The starting design is a 65-residue minibinder that lays two helices against a DUF3168 domain-containing protein from Nonomuraea.

Target sequence: MTWLDSRPLVNAIIAVVDAALPNTIGVYWGGAPQGVAVPYAVLYPDVGMESPADRSLSDDVPNDLLFQVTSVGSTAEQAVLVADKVAAALLDAVPAVAGRRVRPIRHEGSQPVRRDDVSTELFFATAQFLARSEAA

Starting binder: RRNKDGEFTEEDLELIELFLRQDEEKLEEMKESGADPKNIAQQERYVAEYRNEMKLYEAWKASQQ

Predicted starting complex, target first:
């Protein structure tokens, strides 16, 4: 059984989003640089997890990477626009990762646009996606 | 990661115009409601950034002729 380093898959997912989004929308992972102008999207990977329902004893055990994308805007409309473009970029995308067969990315859930509780001047929309992969 | 290499697409122009309009409207609302001065200053920076993007677009467009 081979453990999965999630970094190559995360980088491939970011590359898919960055290539698909217009240059005016920033894409970051783990957090946006301080002072960066809205709107932008931030990718938060939840380190890869074995799915209990899909686990097997074979060398071909699927690995699930659940990740969240938070889209941020100075208005609700900006946040929604970014979230829609991110979803369009990710749904059914197949990131290229050496040694892995990655299935088309699926949407797992989302939350309504909401105002930032702290600043009340920024809006964010959050969506969850799944990247399932196996040894190629 | 704004317009790398100084190149613009038609979509970039559309978004810059949209974001500028939205940010200007937001700034007006913040001033009318008496928002925290720090937050108003931040919004003014966003507006100024998109105004600068419009200037960069015009310069790029002129260079394409």
């Amino acid at each position: 059984m081979t453990w999965l380093d999630s970094r190559p898959l995360v980088n491939a997912i970011i590359a898919v989003v960055d290539a698909a989004l217009p240059n005016t929308i920033g894409v970051y992972w783990g957090g946006a640089p301080q002072g960066v102008a809205v709107p932008y999207a931030v990718l938060y990977p939840d380190v890869g997890m074995e799915s209990p329902a899909d686990r097997s004893l074979s060398d071909d055990v699927p690995n699930d990477l659940l990740f969240q994308v938070t889209s941020v805007g100075s208005t609700a409309e900006q946040a929604v626009l970014v979230a829609d473009k991110v979803a369009a970029a990710l749904l059914d995308a197949v990131p290229a990762v050496a040694g892995r067969r990655v299935r088309p990315i699926r949407h797992e859930g989302s939350q309504p646009v909401r105002r930032d509780d702290v600043s009340t001047e920024l809006f964010f929309a959050t969506a969850q996606f799944l990247a399932r992969s196996e040894a190629a | 990661r704004r317009n790398k290499d100084g190149e613009f697409t038609e979509e970039d122009l559309e978004l810059i115009e949209l974001f500028l309009r939205q940010d200007e409207e937001k700034l007006e609302e913040m001033k009318e409601s008496g928002a925290d001065p720090k937050n108003i200053a931040q919004q003014e920076r966003y507006v100024a950034e998109y105004r600068n993007e419009m200037k960069l677009y015009e310069a790029w467009k002129a260079s394409q002729q």

On the binder's first helix, Leu15 and Phe19 cover a nonpolar patch around target Ile25 and Leu81. Further along, binder Gln22 and Asp23 hydrogen-bond to target Gln78, and binder Lys26 pairs with target Glu121. The second helix brings Asn39, Tyr46 and Tyr50 against the target's loops. Every structure and binding outcome here comes from prediction, not measurement.

## Round 1: Gln22

With glutamate in place of Gln22, how does the binder compare with the start? It is predicted to bind worse.

The glutamine hydrogen-bonds to target Gln78, whereas the variant cannot be placed reliably. A negative charge near target Glu77 may be unwelcome, at least in this sequence. The start remains the parent sequence, the best design so far, on which each substitution is made.

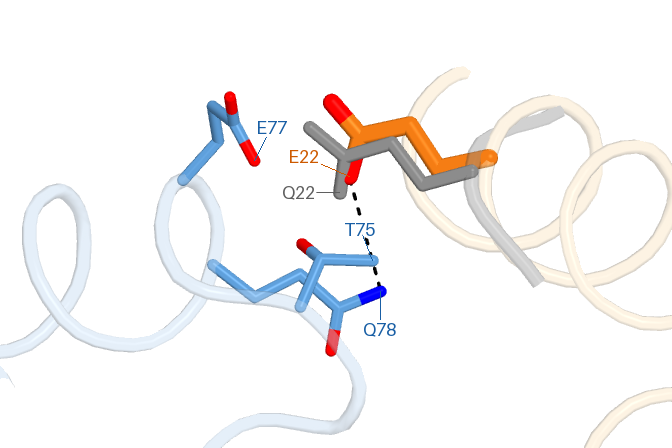
Glutamate (orange) in place of Gln22 (gray), with target Thr75, Glu77 and Gln78 (blue). Throughout, dashed lines are the polar contacts of just the one model drawn; the description keeps to bonds found in a majority of the models.

## Round 2: Asp12 and Leu15

Will leucine in place of Asp12 and tryptophan in place of Leu15 let the binder engage more strongly? No, less strongly, the prediction says.

Binder Asp12 bonds to the backbone of target Asn23, and binder Leu15 rests on target Pro22, Ile25 and Leu81. The variant has no dependable fit. Lost polarity or added bulk could be responsible.

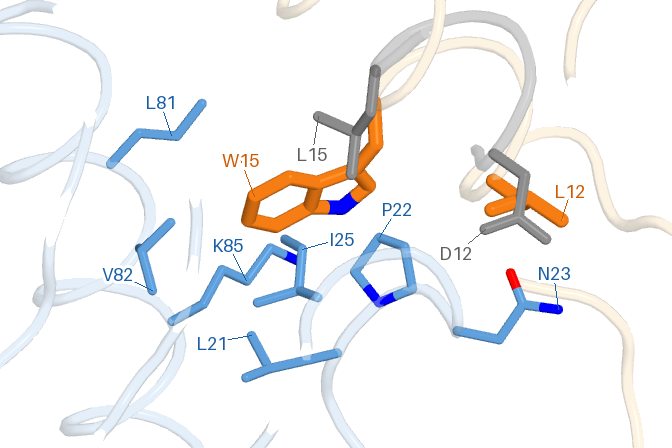
Leucine in place of Asp12 and tryptophan in place of Leu15, near target Pro22, Asn23 and Leu81.

## Round 3: Ile16

Is the version with phenylalanine in place of Ile16 a better binder? No, it is modelled as a poorer one.

The isoleucine leans on target Thr24. The variant's position is uncertain, so we can only infer that a rigid ring fits badly there.

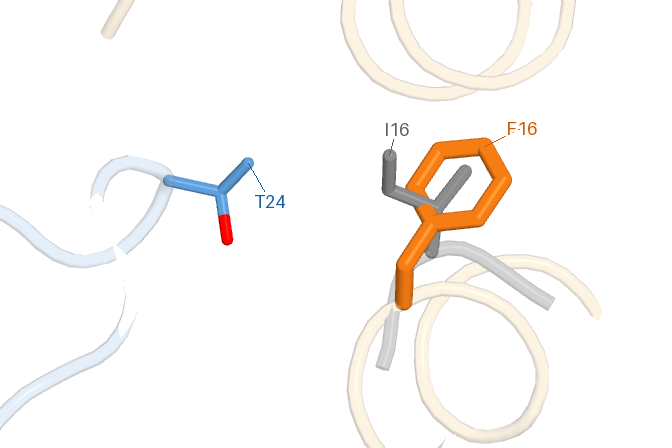
Phenylalanine in place of Ile16, beside target Thr24.

## Round 4: Asp23

Does asparagine in place of Asp23 enhance affinity, reduce it or leave it alone? It enhances predicted affinity.

The hydrogen bonds to target Ser74 and Gln78 survive, and another forms to the backbone of target Val38. Unlike a carboxylate, an amide can donate hydrogen bonds, and it is easier to bury, which plausibly explains the gain. This becomes the parent sequence.

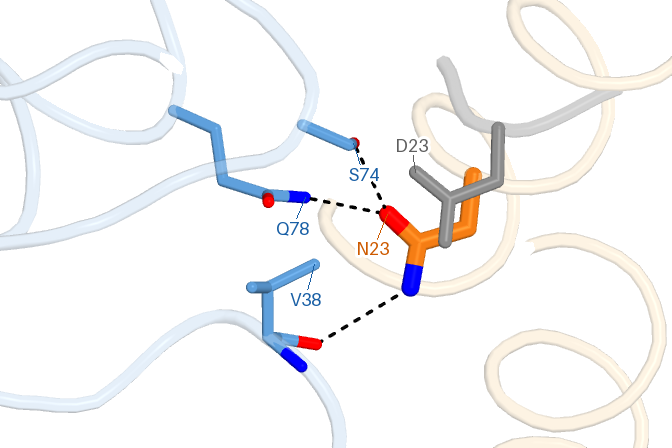
Asparagine in place of Asp23, with target Val38, Ser74 and Gln78.

## Round 5: Asn39

How does binding compare with phenylalanine in place of Asn39? It is computed to be comparable.

The asparagine touches target Glu121, and the ring also reaches target Ser119. The wider contact brings no clear benefit, so asparagine stays.

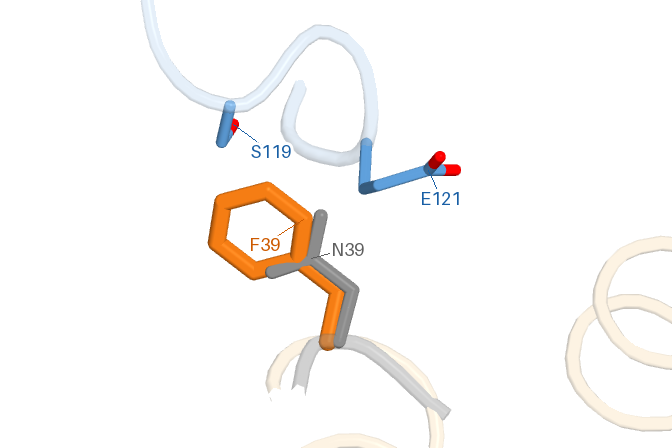
Phenylalanine in place of Asn39, with target Ser119 and Glu121.

## Round 6: Phe19

Will tyrosine in place of Phe19 tighten the hold? No, the expected hold is weaker.

The phenylalanine sits among target Ile25, Pro39, Gln78, Leu81 and Val82. With tyrosine, no trustworthy arrangement emerges. Its hydroxyl probably lacks room or a partner in this largely nonpolar site.

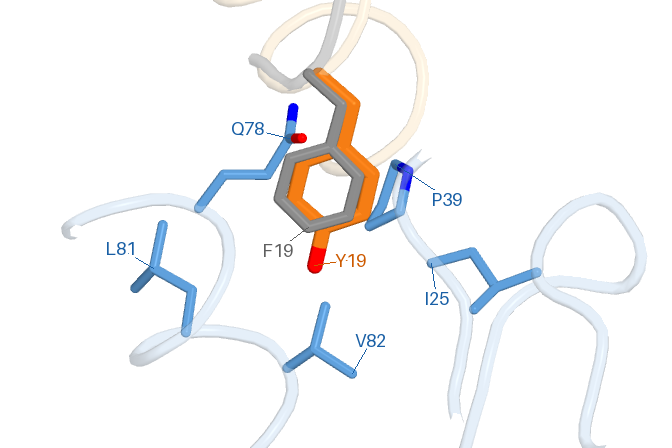
Tyrosine in place of Phe19, among target Ile25, Pro39, Leu81 and Val82.

## Round 7: Tyr50

Does methionine in place of Tyr50 make a better binder? No, the two are predicted to be on par.

The tyrosine lies on target Thr24 and Pro39, while methionine only grazes target Val38 and Pro39. Elsewhere, hydrogen bonds are both lost and gained. The ring appears dispensable, but the parent sequence keeps it.

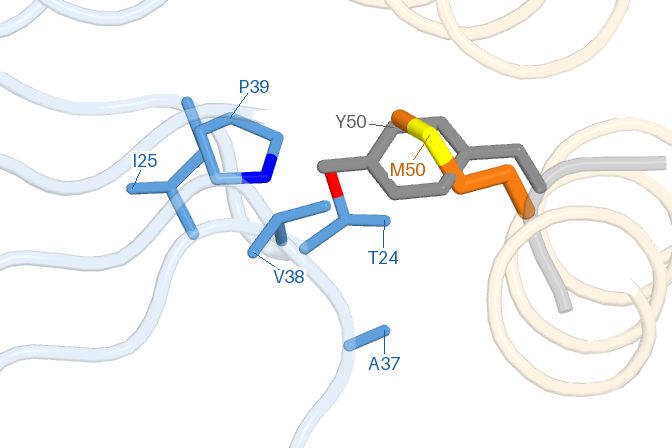
Methionine in place of Tyr50, near target Thr24, Val38 and Pro39.

## Round 8: Lys26 and Tyr50

How would you classify glutamate in place of Lys26 together with histidine in place of Tyr50? The pair reduces predicted affinity.

The parent's lysine forms a salt bridge with target Glu121, and its tyrosine covers target Thr24 and Pro39. The variant finds no convincing placement. Repulsion between the glutamates is a reasonable suspect, though histidine may contribute.

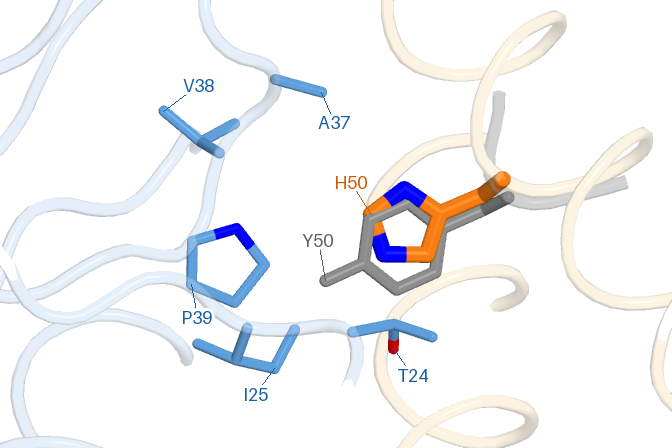
Histidine in place of Tyr50, near target Thr24, Val38 and Pro39.

## Round 9: Phe19

With leucine in place of Phe19, how does the binder fare? Its computed binding is worse.

Leucine still meets target Ile25, Pro39 and Gln78, but loses target Leu81 and Val82. Being nonpolar is apparently insufficient: the side chain must also span the patch.

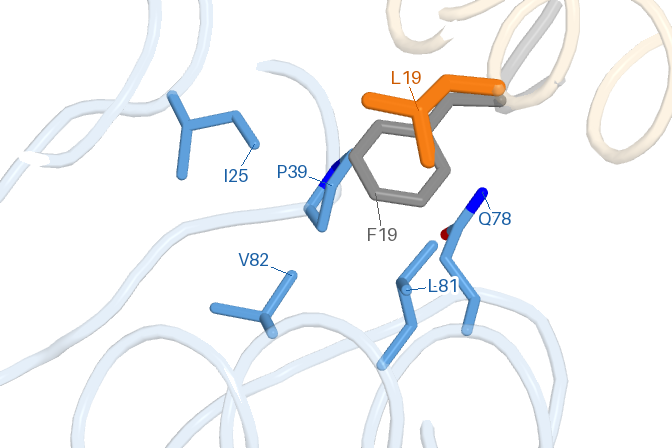
Leucine in place of Phe19, with target Ile25, Pro39, Leu81 and Val82.

## Round 10: Asn39 and Met54

Will phenylalanine in place of Asn39, with leucine in place of Met54, strengthen engagement? Yes, it is predicted to, and both are carried forward.

The ring again adds target Ser119 to its contact with target Glu121. Neither residue at binder position 54 steadily touches the target. Since phenylalanine alone is neutral in round 5, leucine seems to matter, though the contacts do not explain how.

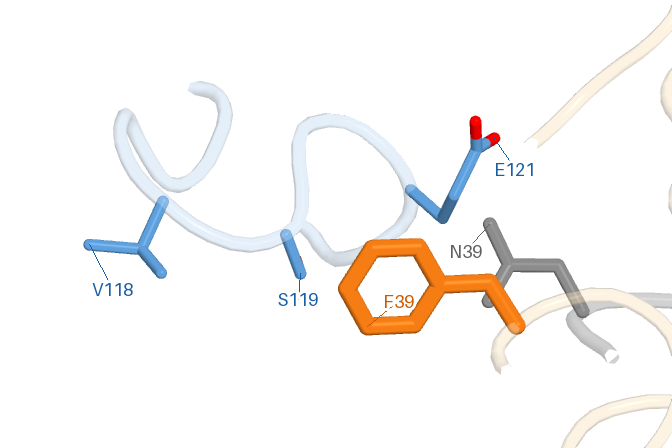
Phenylalanine in place of Asn39, beside target Val118, Ser119 and Glu121.

## Round 11: Gln22

Is the binder better with tyrosine in place of Gln22? No, it is modelled as far poorer.

The glutamine both rests against and hydrogen-bonds to target Gln78. The variant yields no reliable complex, perhaps because its bulky ring crowds this polar site.

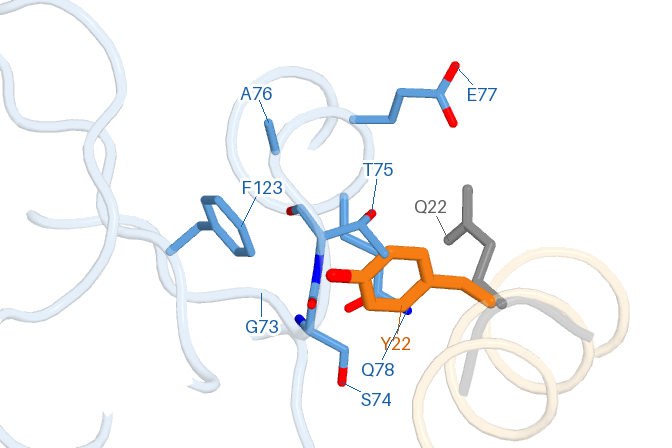
Tyrosine in place of Gln22, laid onto the earlier design's pose, near target Ser74, Glu77 and Gln78.

## Round 12: Tyr46

Does valine in place of Tyr46 raise, lower or preserve affinity? It lowers predicted affinity sharply.

The tyrosine stretches across target Val36, Ala37 and Val38, and without it the binder's placement becomes doubtful. Valine is probably too short to cover this loop, and its branched shape also suits helices poorly.

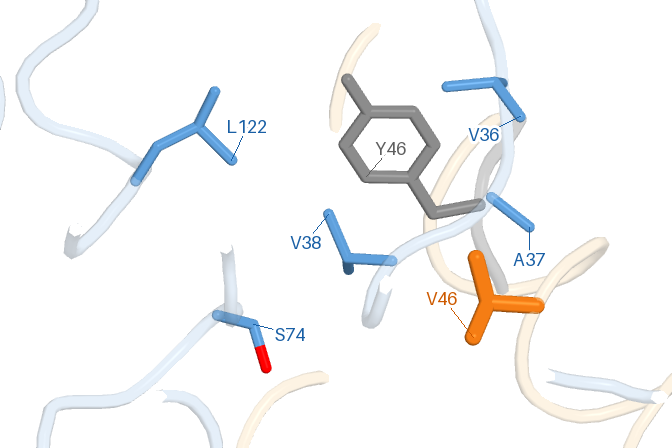
Valine in place of Tyr46, with target Val36, Ala37 and Val38.

## Round 13: Leu15 and Gln22

Given methionine in place of Leu15 and glutamate in place of Gln22, how does binding compare? It is expected to be similar, and neither is kept.

Methionine retains target Pro22 but trades target Leu81 and Lys85 for Thr24. Glutamate preserves the hydrogen bond to target Gln78, so its penalty in round 1 seems to depend on the surrounding sequence.

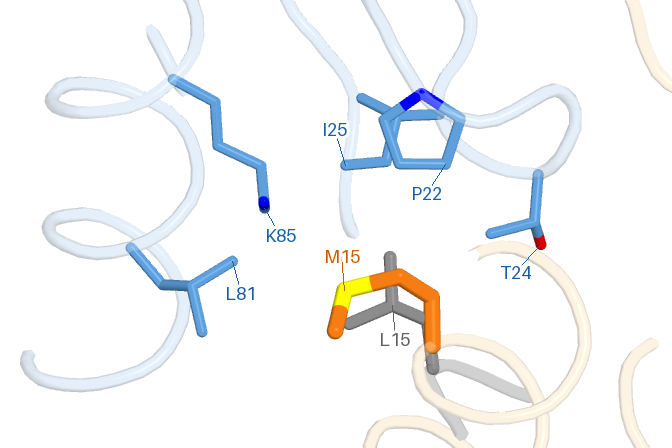
Methionine in place of Leu15, with target Pro22, Thr24, Leu81 and Lys85.

## Round 14: Arg1

Will asparagine in place of Arg1 let the binder hold on more strongly? No, less strongly, by prediction.

This terminal loop residue shifts from target Gly26 to target Asn23, and binder Gln22 loses its packing against target Gln78. Arginine's reach or charge may help, but these contacts give no clear cause.

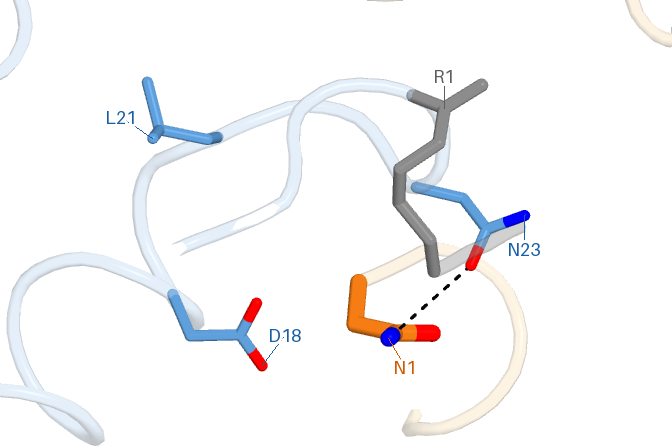
Asparagine in place of Arg1, with the old binder laid onto the new pose, near target Asp18, Leu21 and Asn23.

## Round 15: Phe39

Does asparagine in place of Phe39 give a better binder? No, the computed binding is on par.

Asparagine keeps the contact with target Glu121 and replaces packing on target Ser119 with a hydrogen bond to its backbone. This again points to binder Leu54 for the gain in round 10. The parent sequence retains phenylalanine.

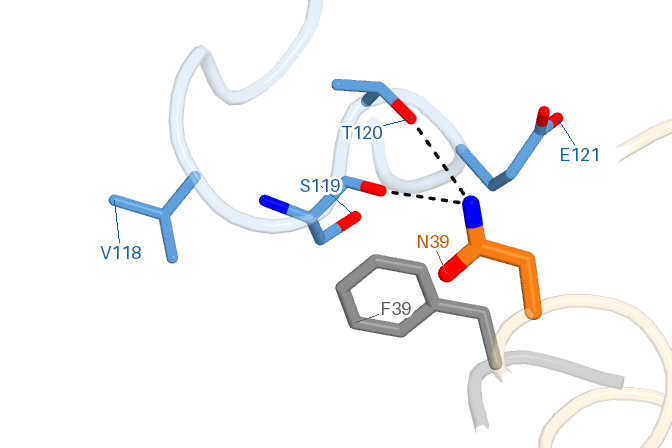
Asparagine in place of Phe39, with target Ser119 and Glu121.

## Round 16: Phe19 and Phe39

Is tyrosine in place of both Phe19 and Phe39 enhancing, reducing or neutral? It greatly reduces predicted affinity.

In the parent, the first ring fills the patch around target Ile25 and Leu81, and the second meets target Ser119 and Glu121. The variant has no credible fit. Round 6 implicates binder position 19, although the other hydroxyl may add to the cost.

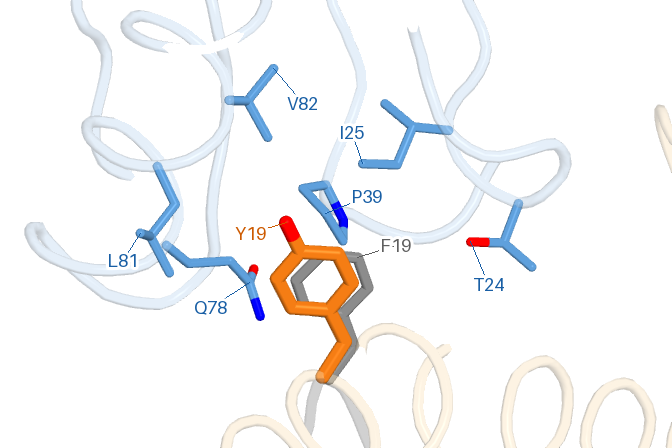
Tyrosine in place of Phe19, near target Ile25, Pro39 and Leu81.

## Round 17: Phe39

With tryptophan in place of Phe39, how does the binder compare? It is predicted to bind better, and becomes the parent sequence.

Tryptophan keeps the contacts with target Ser119 and Glu121 and adds a hydrogen bond to that serine's backbone. Combining a broad ring with a donor may be the advantage. Binder Asp12 and Leu15 also gain contacts with target Thr24.

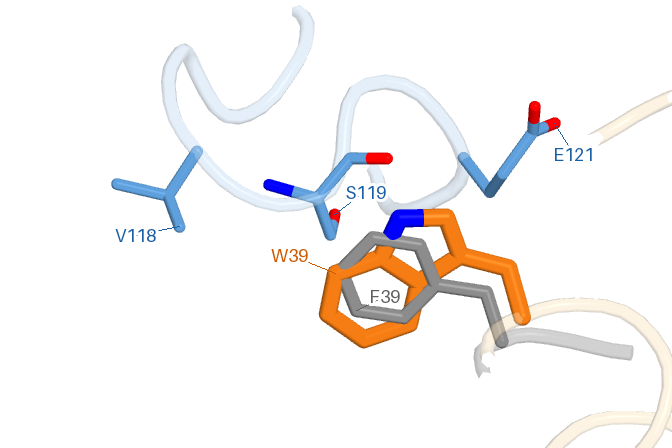
Tryptophan in place of Phe39, with target Val118, Ser119 and Glu121.

## Round 18: Trp39 and Glu53

Will phenylalanine in place of Trp39, with glutamine in place of Glu53, strengthen binding? Yes, modelled binding is stronger, and both are kept.

Phenylalanine gives up the bond to target Ser119 but retains the packing. Binder position 53 has no lasting target contact before or after, while binder Gln22 gains a hydrogen bond to target Glu77. Only Gln53 separates this design from that of round 10, so it likely supplies the gain, perhaps by removing a negative charge.

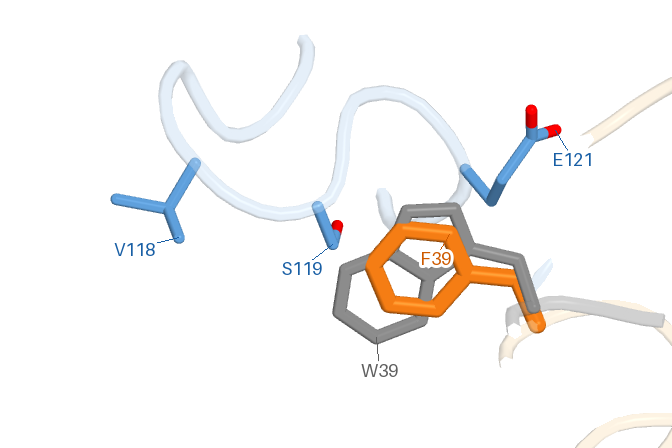
Phenylalanine in place of Trp39, with target Val118, Ser119 and Glu121.

## Round 19: Tyr46

Is the version with phenylalanine in place of Tyr46 the better binder? No, they are predicted to be level, so tyrosine stays.

Both rings cover target Val36, Ala37 and Val38, although binder Gln22 loses its bond to target Glu77. Together with the valine result, this suggests that the ring matters more than its hydroxyl.

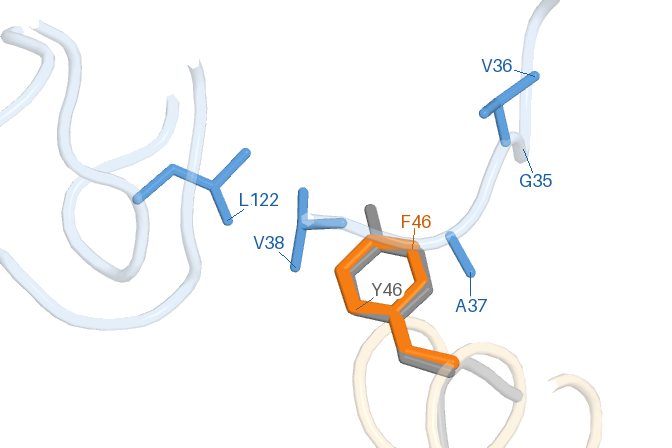
Phenylalanine in place of Tyr46, with target Val36, Ala37 and Val38.

## What the target wants

The best design is that of round 18, predicted to bind far better than the start. It carries asparagine in place of Asp23, phenylalanine in place of Asn39, glutamine in place of Glu53 and leucine in place of Met54.

Final binder: RRNKDGEFTEEDLELIELFLRQNEEKLEEMKESGADPKFIAQQERYVAEYRNQLKLYEAWKASQQ

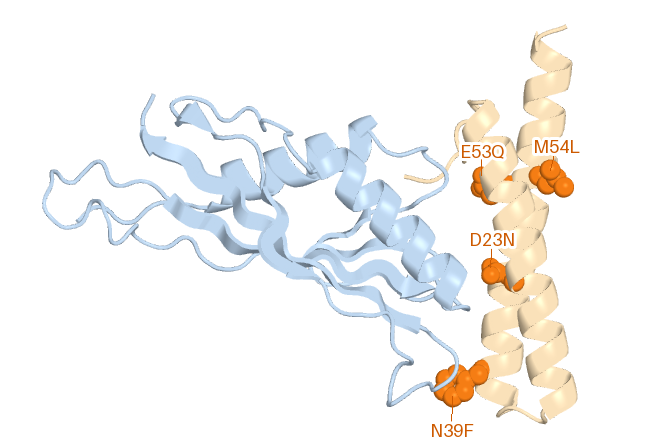
The final complex, with the target pale blue, the binder pale orange and side chains that differ from the start as orange spheres.

On the binder's first helix, the predictions favor Phe19 spanning the target's nonpolar patch, flanked by aliphatic side chains at 15 and 16. Beside it they favor neutral amides: binder Asn23 links target Val38, Ser74 and Gln78, and binder Gln22 reaches target Glu77 and Gln78. Binder Lys26 supplies the positive partner for target Glu121.

On the second helix, they favor an aromatic ring at 46 over the target's loop. Binder position 39 accepts several side chains, with tryptophan ahead as a single substitution, and 50 tolerates methionine. Binder Gln53 and Leu54 appear to help without steady target contact.

The predictions discourage tyrosine or leucine at binder position 19, rings at 16 and 22, valine at 46 and asparagine at 1. Leucine at 12 with tryptophan at 15, and glutamate at 26 with histidine at 50, are also disfavored, though only tested as pairs.